The target is a peptidylprolyl isomerase from Polyangiales, possibly a single domain of it: MADAKRQRHPDEPAKITAKHILVKYAGAKKAPESVTRTREEGCLRAQEARSKLEQGASFADVVSEYSEEPGAKSREGSVGTIQRSDVVPQFADAAFELKPGEVSHVVETDYGFHVIMRTE

The starting binder is a nanobody, numbered sequentially along its chain: QVQLQESGGGLVQAGGSLRLSCAASGNIDSRYAYGWYRQAPGKEREFVAGIFWDGSTYYADSVKGRFTISRDNAKNTVYLQMNSLKPEDTAVYYCAVGRGGSFEDLGGDEYWGQGTQVTVSS

Folding the sequences together gives this model.
């Protein structure tokens, strides 16, 4: 799985605009009971989503198929403009290292597995 | 610490309209996004509508075209205009605020109101 223990980069931007896909698994924080896949299956499913993005699938389509974050489809995965302190460290570490247009590795948080794209 | 107070719920006939309000107080800044969620008996809480700090709005498919979210930044208040109400819209509606647009699943500060009942009868 992704190593999310990177320290804050001294030159990182104060704010970024991002979107993400969240794949949940049974036992993840706030996972609905309808999600029965294991953690290992969740990781593989997130890797599949990331692979589709690398092959040129639209982010909105991958969000619609894979993301289990409430309201993600309506937002096309957008999380808006954020500061590092607005999100959990594992998400922030991965997101704030991205250049505009880049997609992260699969990142685990207590909520599940994320694939993050920085848009600005 | 943020406190949210919903108002405007009640009983309404199918086809009717209601306007919910959510007044936020406490340490609110411009990076908070607002959302409306609802929970019917025996069902999981579901997303209804959201508005980001930049004014972008988002809706669940089941309410698109019927509900409109808006906000008044001077009053730290968010509204949900609900038109063409249907019995399946019956639920407790919750106002929520958080950072990053998805305050359930990104771990930033999140705050929830206590909910307001909306009942749509035929």

All structures and effects on binding described here are computed, and none has been tested by experiment.

In the binder's CDR2, Trp53 rests on target Thr81. In CDR3, Asp105 touches target Leu22, Tyr111 and the like-charged Glu69 and forms a salt bridge with Lys24. Leu106 sits against target His20, Val79, Val87 and Phe91, with a backbone hydrogen bond to Val88. Good or bad for binding: W53P + D105Y + L106K?

Prediction: Neither good nor bad. Pro53 loses contact and Lys106 only grazes the target, but Tyr105 takes over leucine's largely hydrophobic patch, which may compensate. Only predicted improvements are carried forward, so the starting design remains the running best.

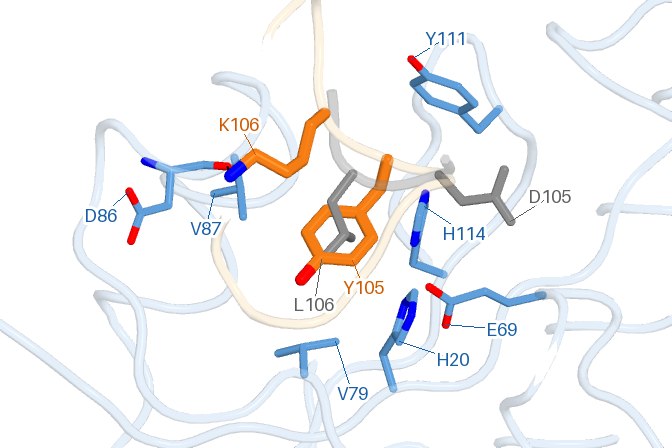
D105Y and L106K near target His20, Val79 and Val87, with old side chains gray, new ones orange and target residues blue. In every panel, a dashed line is a polar contact in that particular model; some don't hold up in repeat predictions, and the text doesn't count them.

In CDR1, Arg31 hydrogen-bonds to target Gln83 and forms a salt bridge with Asp86. Suppose someone swapped in R31Y + W53H + L106K, also replacing the residues on target Thr81 and the hydrophobic patch. Would that be an upgrade for binding?

Prediction: No, a downgrade. No reliable binding pose emerges. Charged Lys106 has no Tyr105 to cover the patch this time, a plausible cost alongside losing the arginine.

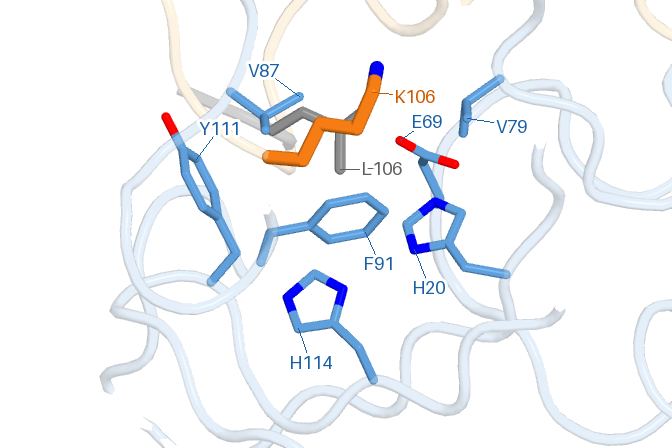
L106K near target His20, Val79, Val87 and Phe91.

Tyr59 in CDR2 makes a backbone hydrogen bond to target Ser74. Does Y59V make the binder–target association less stable?

Prediction: No, stability is about the same. Val59 keeps the bond, which apparently needs no aromatic ring.

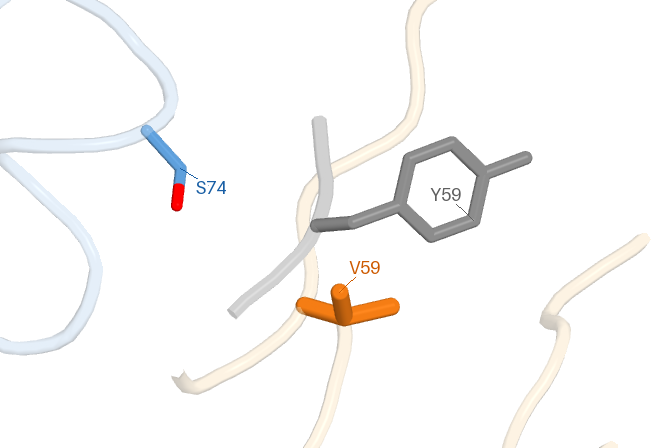
Y59V beside target Ser74.

Among the CDR3 glycines, Gly101 lightly touches target Arg75 and Val79, Gly107 brushes Val88 and Tyr111, and Gly108 brushes Asp86 and Val87. Good or bad for binding: G101D + G107I + G108Y?

Prediction: Very bad. The model cannot place this candidate with confidence. Glycine permits tight turns and close approach, so adding these side chains together may distort or crowd the loop.

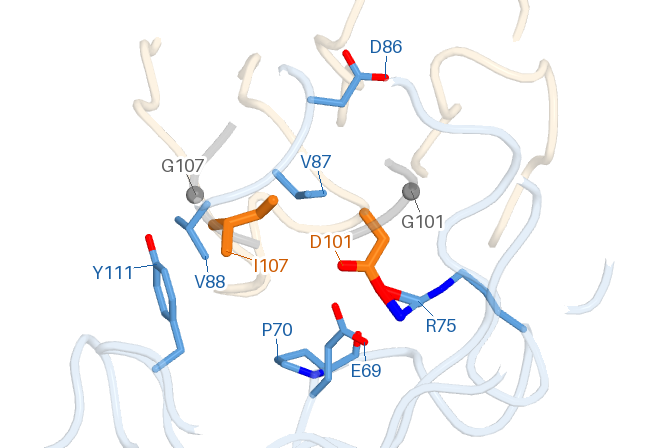
G101D and G107I near target Glu69, Arg75, Asp86 and Val88.

Ala33 in CDR1 has no consistent contact with the target. Suppose someone swapped in A33S. Would that be an upgrade for binding?

Prediction: No, more of a wash. Ser33 also stays off the target. Contacts shift elsewhere, with binder Phe52 leaving target Ser78 and Gly80 and binder Trp53 reaching Gly80, to little net effect.

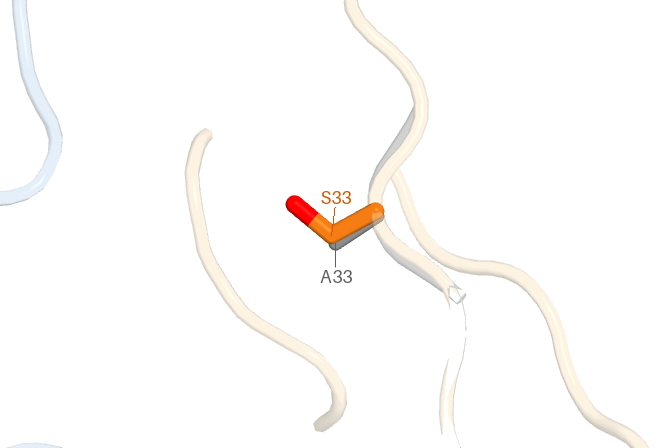
A33S, with the old binder laid onto the new pose and no target residue near enough to draw.

Binder Trp53 still rests on target Thr81, Tyr59 bonds to target Ser74, and Asp105 lies by target Leu22, Lys24, Glu69 and Tyr111. Does W53S + Y59V + D105Y make the association less stable?

Prediction: No, it becomes more stable, and this candidate is now the running best. Ser53 loses contact, Val59 only skims target Ser74, and Tyr105 makes a backbone hydrogen bond to target Tyr111. Binder Gly100 gains a backbone bond to target Asp86, while binder Phe103 and Glu104 settle on target Arg75 and Leu22, respectively. Removing a negative charge beside Glu69 may help CDR3 seat itself, though no substitution can be credited alone.

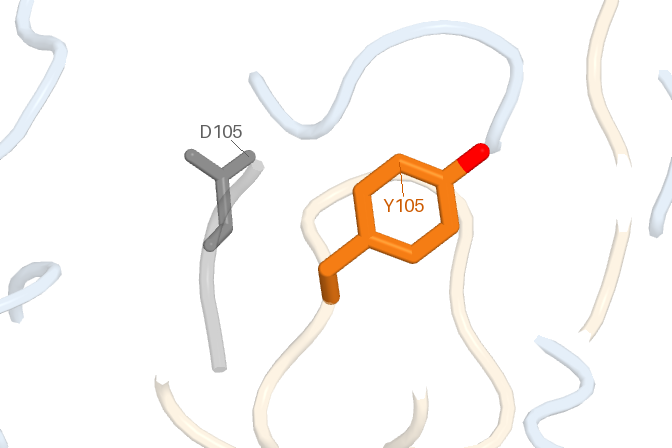
D105Y, with the old binder laid onto the new pose and no target residue near enough to draw.

Tyr58 in CDR2 lies against target Arg75. In CDR3, Arg99 now only grazes target Ser85 and Asp86, and Tyr105 has its backbone bond to target Tyr111. Good or bad for binding: Y58R + R99P + Y105L?

Prediction: Very bad. No dependable pose is found. Arg58 would put a positive charge beside target Arg75, and proline restricts the loop's backbone; either could contribute.

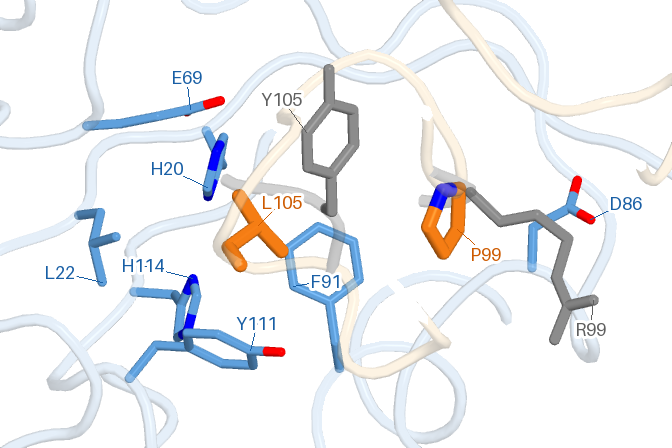
Y105L and R99P near target Leu22, Glu69, Asp86 and Tyr111, with the variant laid onto the earlier design's pose.

Binder Ala33 lacks steady target contact in the present running best too. Suppose someone swapped in A33S here. Would that be an upgrade for binding?

Prediction: No, again a wash. Serine finds no partner, suggesting that this small change lies outside the working interface.

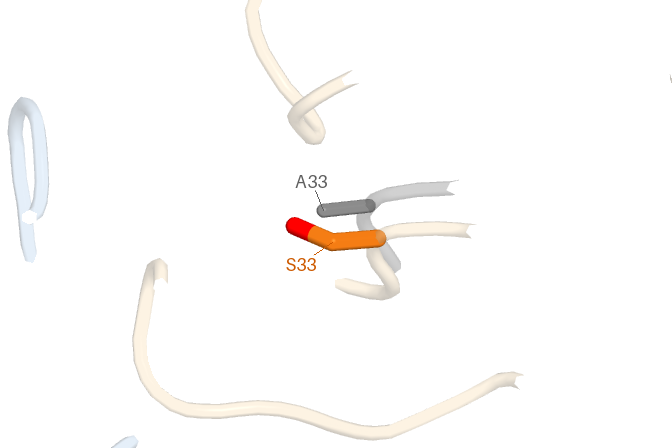
A33S, with no target residue near enough to draw.

Phe52 in CDR2 and Phe103 in CDR3 both lean on target Arg75, and Phe103 makes a backbone hydrogen bond to target Glu69. Binder Leu106 touches target Phe91 and Tyr111 and bonds to Val88. Does F52Y + F103L + L106A make the association less stable?

Prediction: Yes, much less stable. Tyr52 stays on Arg75, but Leu103 and Ala106 make only glancing contacts, and binder Tyr105 loses its bond to target Tyr111. The smaller side chains probably leave CDR3 poorly anchored.

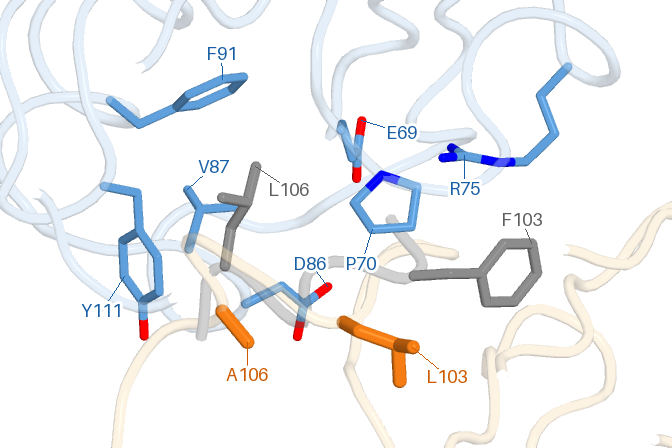
L106A and F103L near target Glu69, Arg75, Phe91 and Tyr111.

Binder Tyr58 and Phe103 both contact target Arg75, and binder Leu106 lies against target Phe91 and Tyr111. Good or bad for binding: Y58E + F103W + L106H?

Prediction: Very bad. The candidate has no convincing pose, even though glutamate could in principle pair with arginine. Lost ring packing at 58, extra bulk at 103 and polarity at 106 are all possible causes.

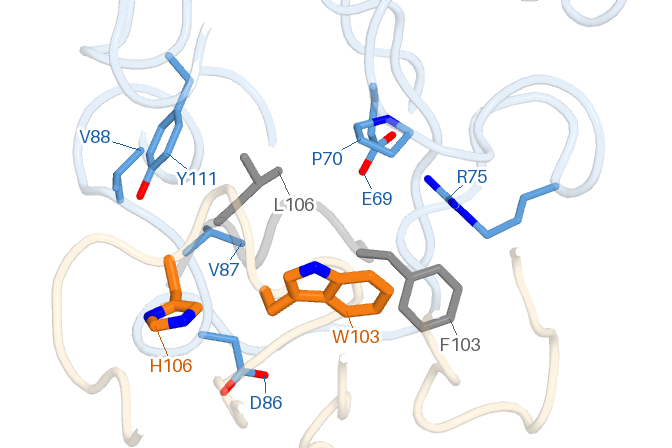
L106H and F103W near target Glu69, Arg75, Val87 and Tyr111.

Ser102 in CDR3 hydrogen-bonds to target Glu69, while Ser56 in CDR2 and Asp109 in CDR3 have no lasting target contact. Suppose someone swapped in S56K + S102A + D109E. Would that be an upgrade for binding?

Prediction: Yes, an upgrade, and all three are carried forward. Ala102 gives up the hydrogen bond, and Lys56 and Glu109 stay off the target. Binder Phe52 gains packing on target Val79 and Gly80, but the substituted residues' own contacts do not explain the improvement.

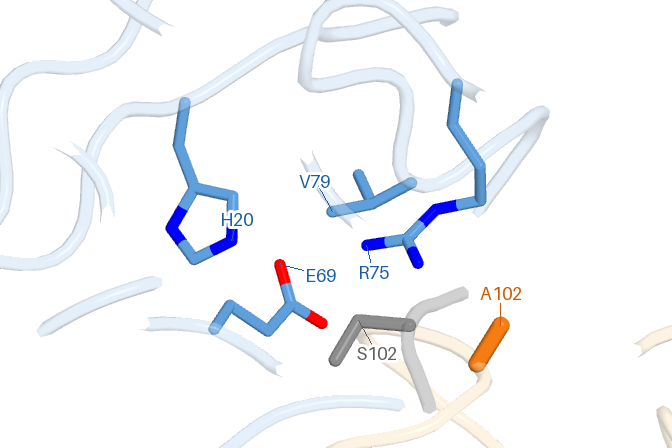
S102A near target His20, Glu69, Arg75 and Val79.

Gly101 in CDR3 lies just within reach of target Glu69, Arg75 and Val79. Does G101N make the association less stable?

Prediction: No, it becomes more stable, giving a new running best. Asn101 packs against target Val79 and hydrogen-bonds to its backbone. A neutral amide seems well suited to this strand, whose backbone offers a polar partner. Binder Arg31 also gains a bond to the backbone of target Thr81, and binder Glu104 a salt bridge with target Lys30.

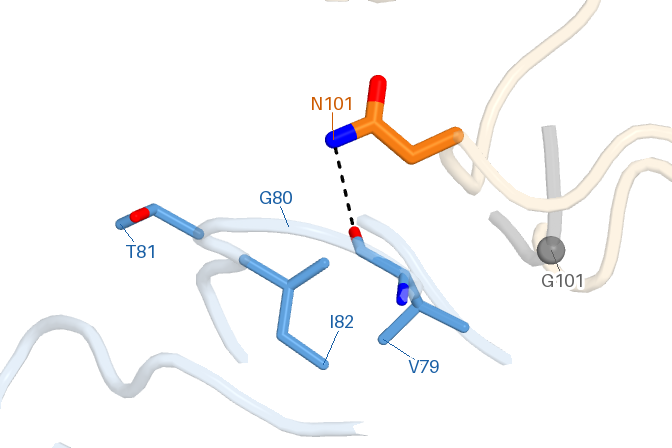
G101N near target Val79, Gly80, Thr81 and Ile82, with the old binder laid onto the new pose.

Binder Leu106 now nestles among target Val87, Phe91, Tyr111 and His114. Its neighbors Tyr105 and Gly107 make backbone bonds to target Tyr111 and Asp86, respectively. Good or bad for binding: Y105L + L106R + G107V?

Prediction: Bad. Leu105 moves into the hydrophobic patch and takes over the bond to target Val88, while Arg106 is left at the margin. Val107 touches target Asp86 and Val87, but binder residues 100 and 107 lose their backbone bonds to Asp86. The loop appears to shift to keep a leucine in the patch, at a cost.

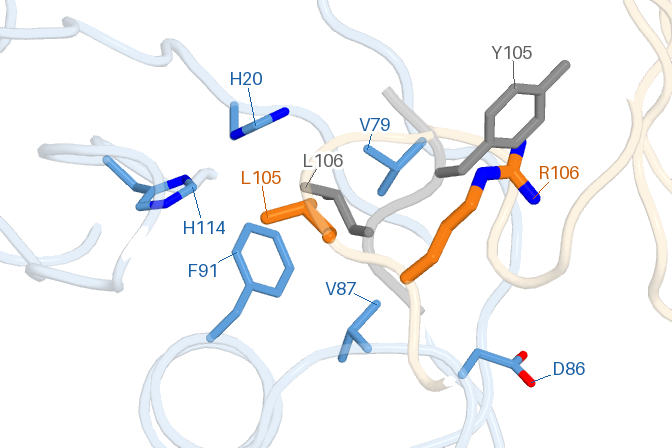
Y105L and L106R near target His20, Val79, Val87 and Phe91, with the old binder laid onto the new pose.

Binder Arg31 engages target Thr81, Gln83 and Asp86, close to the like-charged Lys15. Binder Phe52 spans target Arg75, Ser78, Val79 and Gly80, and Ala102 lightly touches target His20, Glu69, Arg75 and Val79. Suppose someone swapped in R31H + F52T + A102F. Would that be an upgrade for binding?

Prediction: No, a large downgrade. His31 hydrogen-bonds to Gln83 and Asp86 without a salt bridge, and Thr52 loses contact. Phe102 reaches Arg75, but binder Gly100 and Phe103 lose their backbone bonds. The new ring probably cannot replace the broad contact of Phe52 and may displace CDR3.

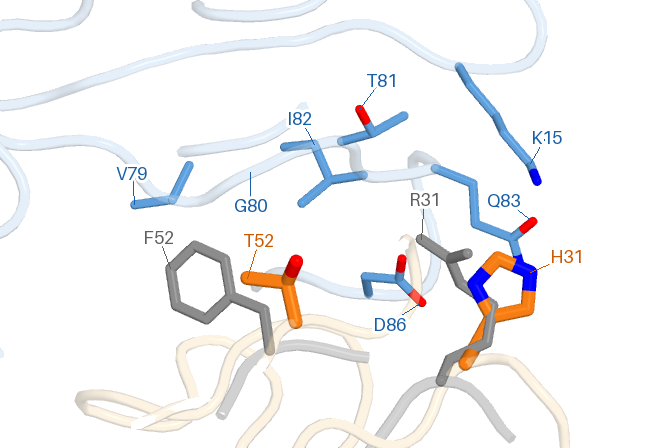
R31H and F52T near target Val79, Gly80, Gln83 and Asp86.

Binder Phe103 still leans on target Arg75, with its backbone bond to Glu69. Does F103L alone make the association less stable?

Prediction: Yes, it becomes less stable. Leu103 holds neither contact. A flat aromatic ring can lie along arginine's charged group, so hydrophobicity alone is probably insufficient here.

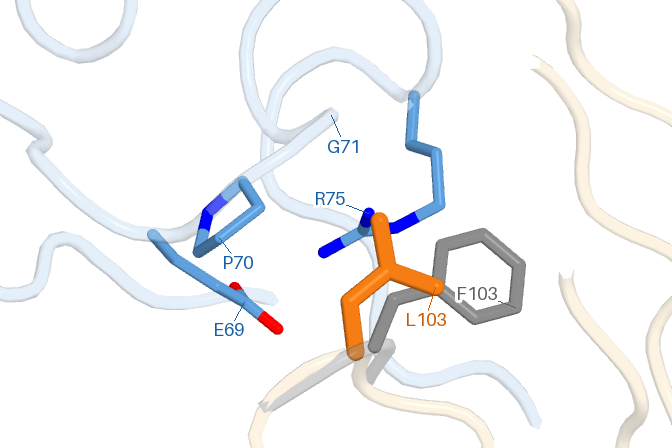
F103L near target Glu69, Pro70, Gly71 and Arg75.

Tyr58 in CDR2 also packs against target Arg75. Good or bad for binding: Y58D?

Prediction: Very bad. This single substitution leaves no trustworthy pose. The site seems to need tyrosine's broad surface more than an opposite charge, consistent with the earlier candidate carrying Glu58.

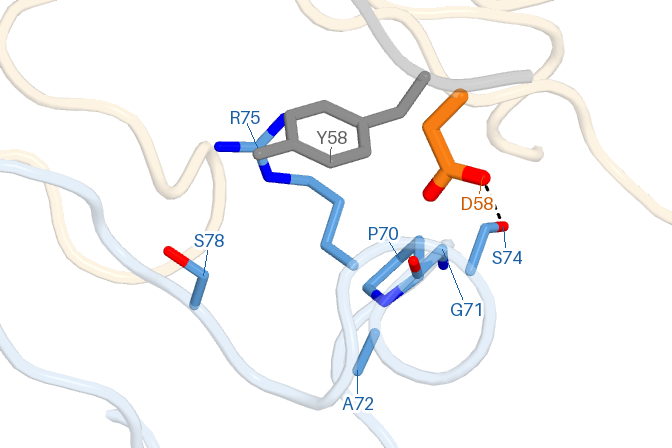
Y58D near target Ser74, Arg75 and Ser78.

Binder Arg31 has its salt bridge with target Asp86, Tyr58 rests on target Arg75, and Tyr105 bonds to target Tyr111. Suppose someone swapped in R31Q + Y58T + Y105W. Would that be an upgrade for binding?

Prediction: No, a large downgrade. Gln31 merely brushes target Lys15, and binder Glu104 and Glu110 each lose a contact with target Lys30. Trp105 keeps the backbone bond, and Thr58 still touches Arg75, though with a smaller surface. The lost charge pairs may be part of the cost.

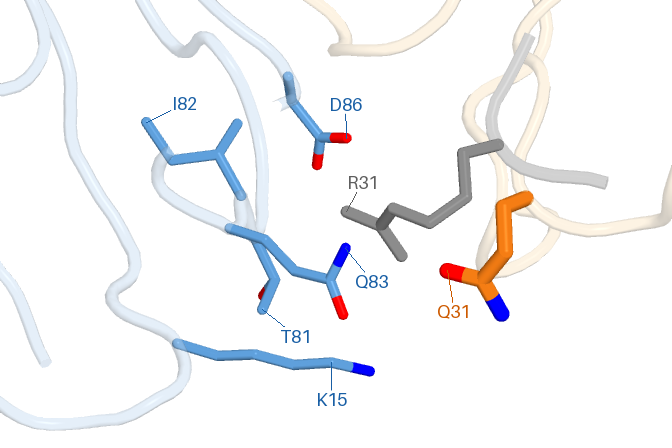
R31Q near target Lys15, Thr81, Gln83 and Asp86.

Glu110 in CDR3 forms a salt bridge with target Lys30, while binder Phe103 engages target Glu69 and Arg75, and Tyr105 bonds to target Tyr111. Does F103K + Y105F + E110L make the association less stable?

Prediction: Yes, much less stable. Lys103 and Leu110 lose contact, and Phe105 shifts onto target His20, Glu69 and Val79. Lysine is probably unwelcome beside Arg75, and leucine cannot pair with Lys30.

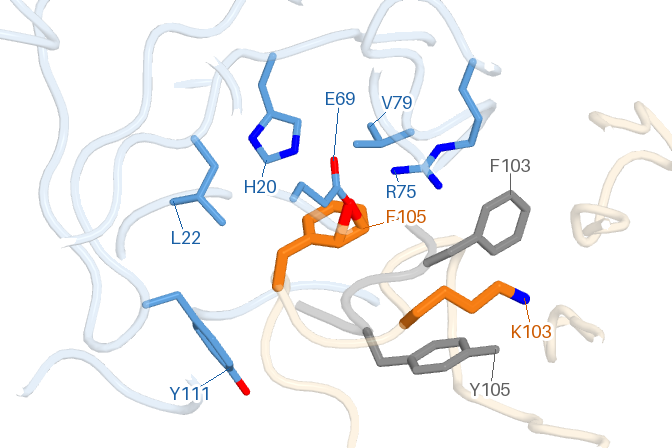
Y105F and F103K near target His20, Glu69, Arg75 and Val79, with the old binder laid onto the new pose.

The best design overall carries W53S + S56K + Y59V + G101N + S102A + D105Y + D109E, and is predicted to bind far better than the start, with a confidently modeled interface: QVQLQESGGGLVQAGGSLRLSCAASGNIDSRYAYGWYRQAPGKEREFVAGIFSDGKTYVADSVKGRFTISRDNAKNTVYLQMNSLKPEDTAVYYCAVGRGNAFEYLGGEEYWGQGTQVTVSS

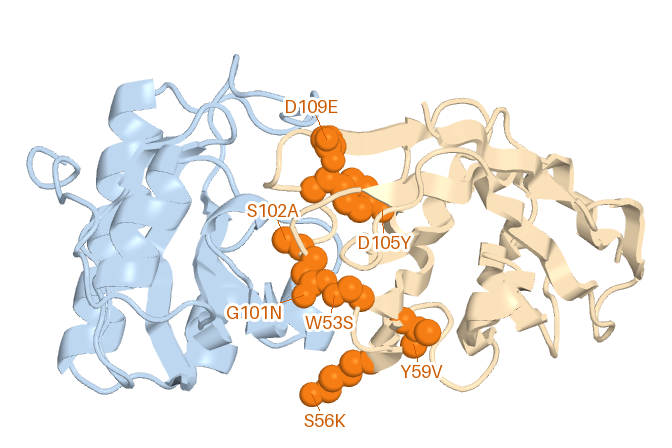
The whole final complex, with the target pale blue, the binder pale orange and side chains that differ from the start as orange spheres.

For this target, the predictions favor aromatic binder residues around the helical target residue Arg75: Phe52, Tyr58 and Phe103, the last two supported by single substitutions. They also favor Asn101 against the backbone of target Val79, another individually supported choice, and Leu106 in the patch formed by target Val87, Phe91, Tyr111 and His114.

Around this core, the favored design pairs binder Arg31 and Arg99 with target Asp86, and binder Glu104 and Glu110 with target Lys30. Its framework adds Phe47 on target Pro70 and Gly71, and Asp61 paired with target Lys73. It keeps Tyr105, a small residue at 102, and glycines at 100 and 107 whose backbones meet target Asp86, though evidence for these comes from contacts and combined substitutions. Binder positions 33, 53 and 59 appear more forgiving. The predictions argue against giving up the rings at 58 or 103, placing charged or very small residues at 106, and filling several CDR3 glycine positions with larger side chains at once.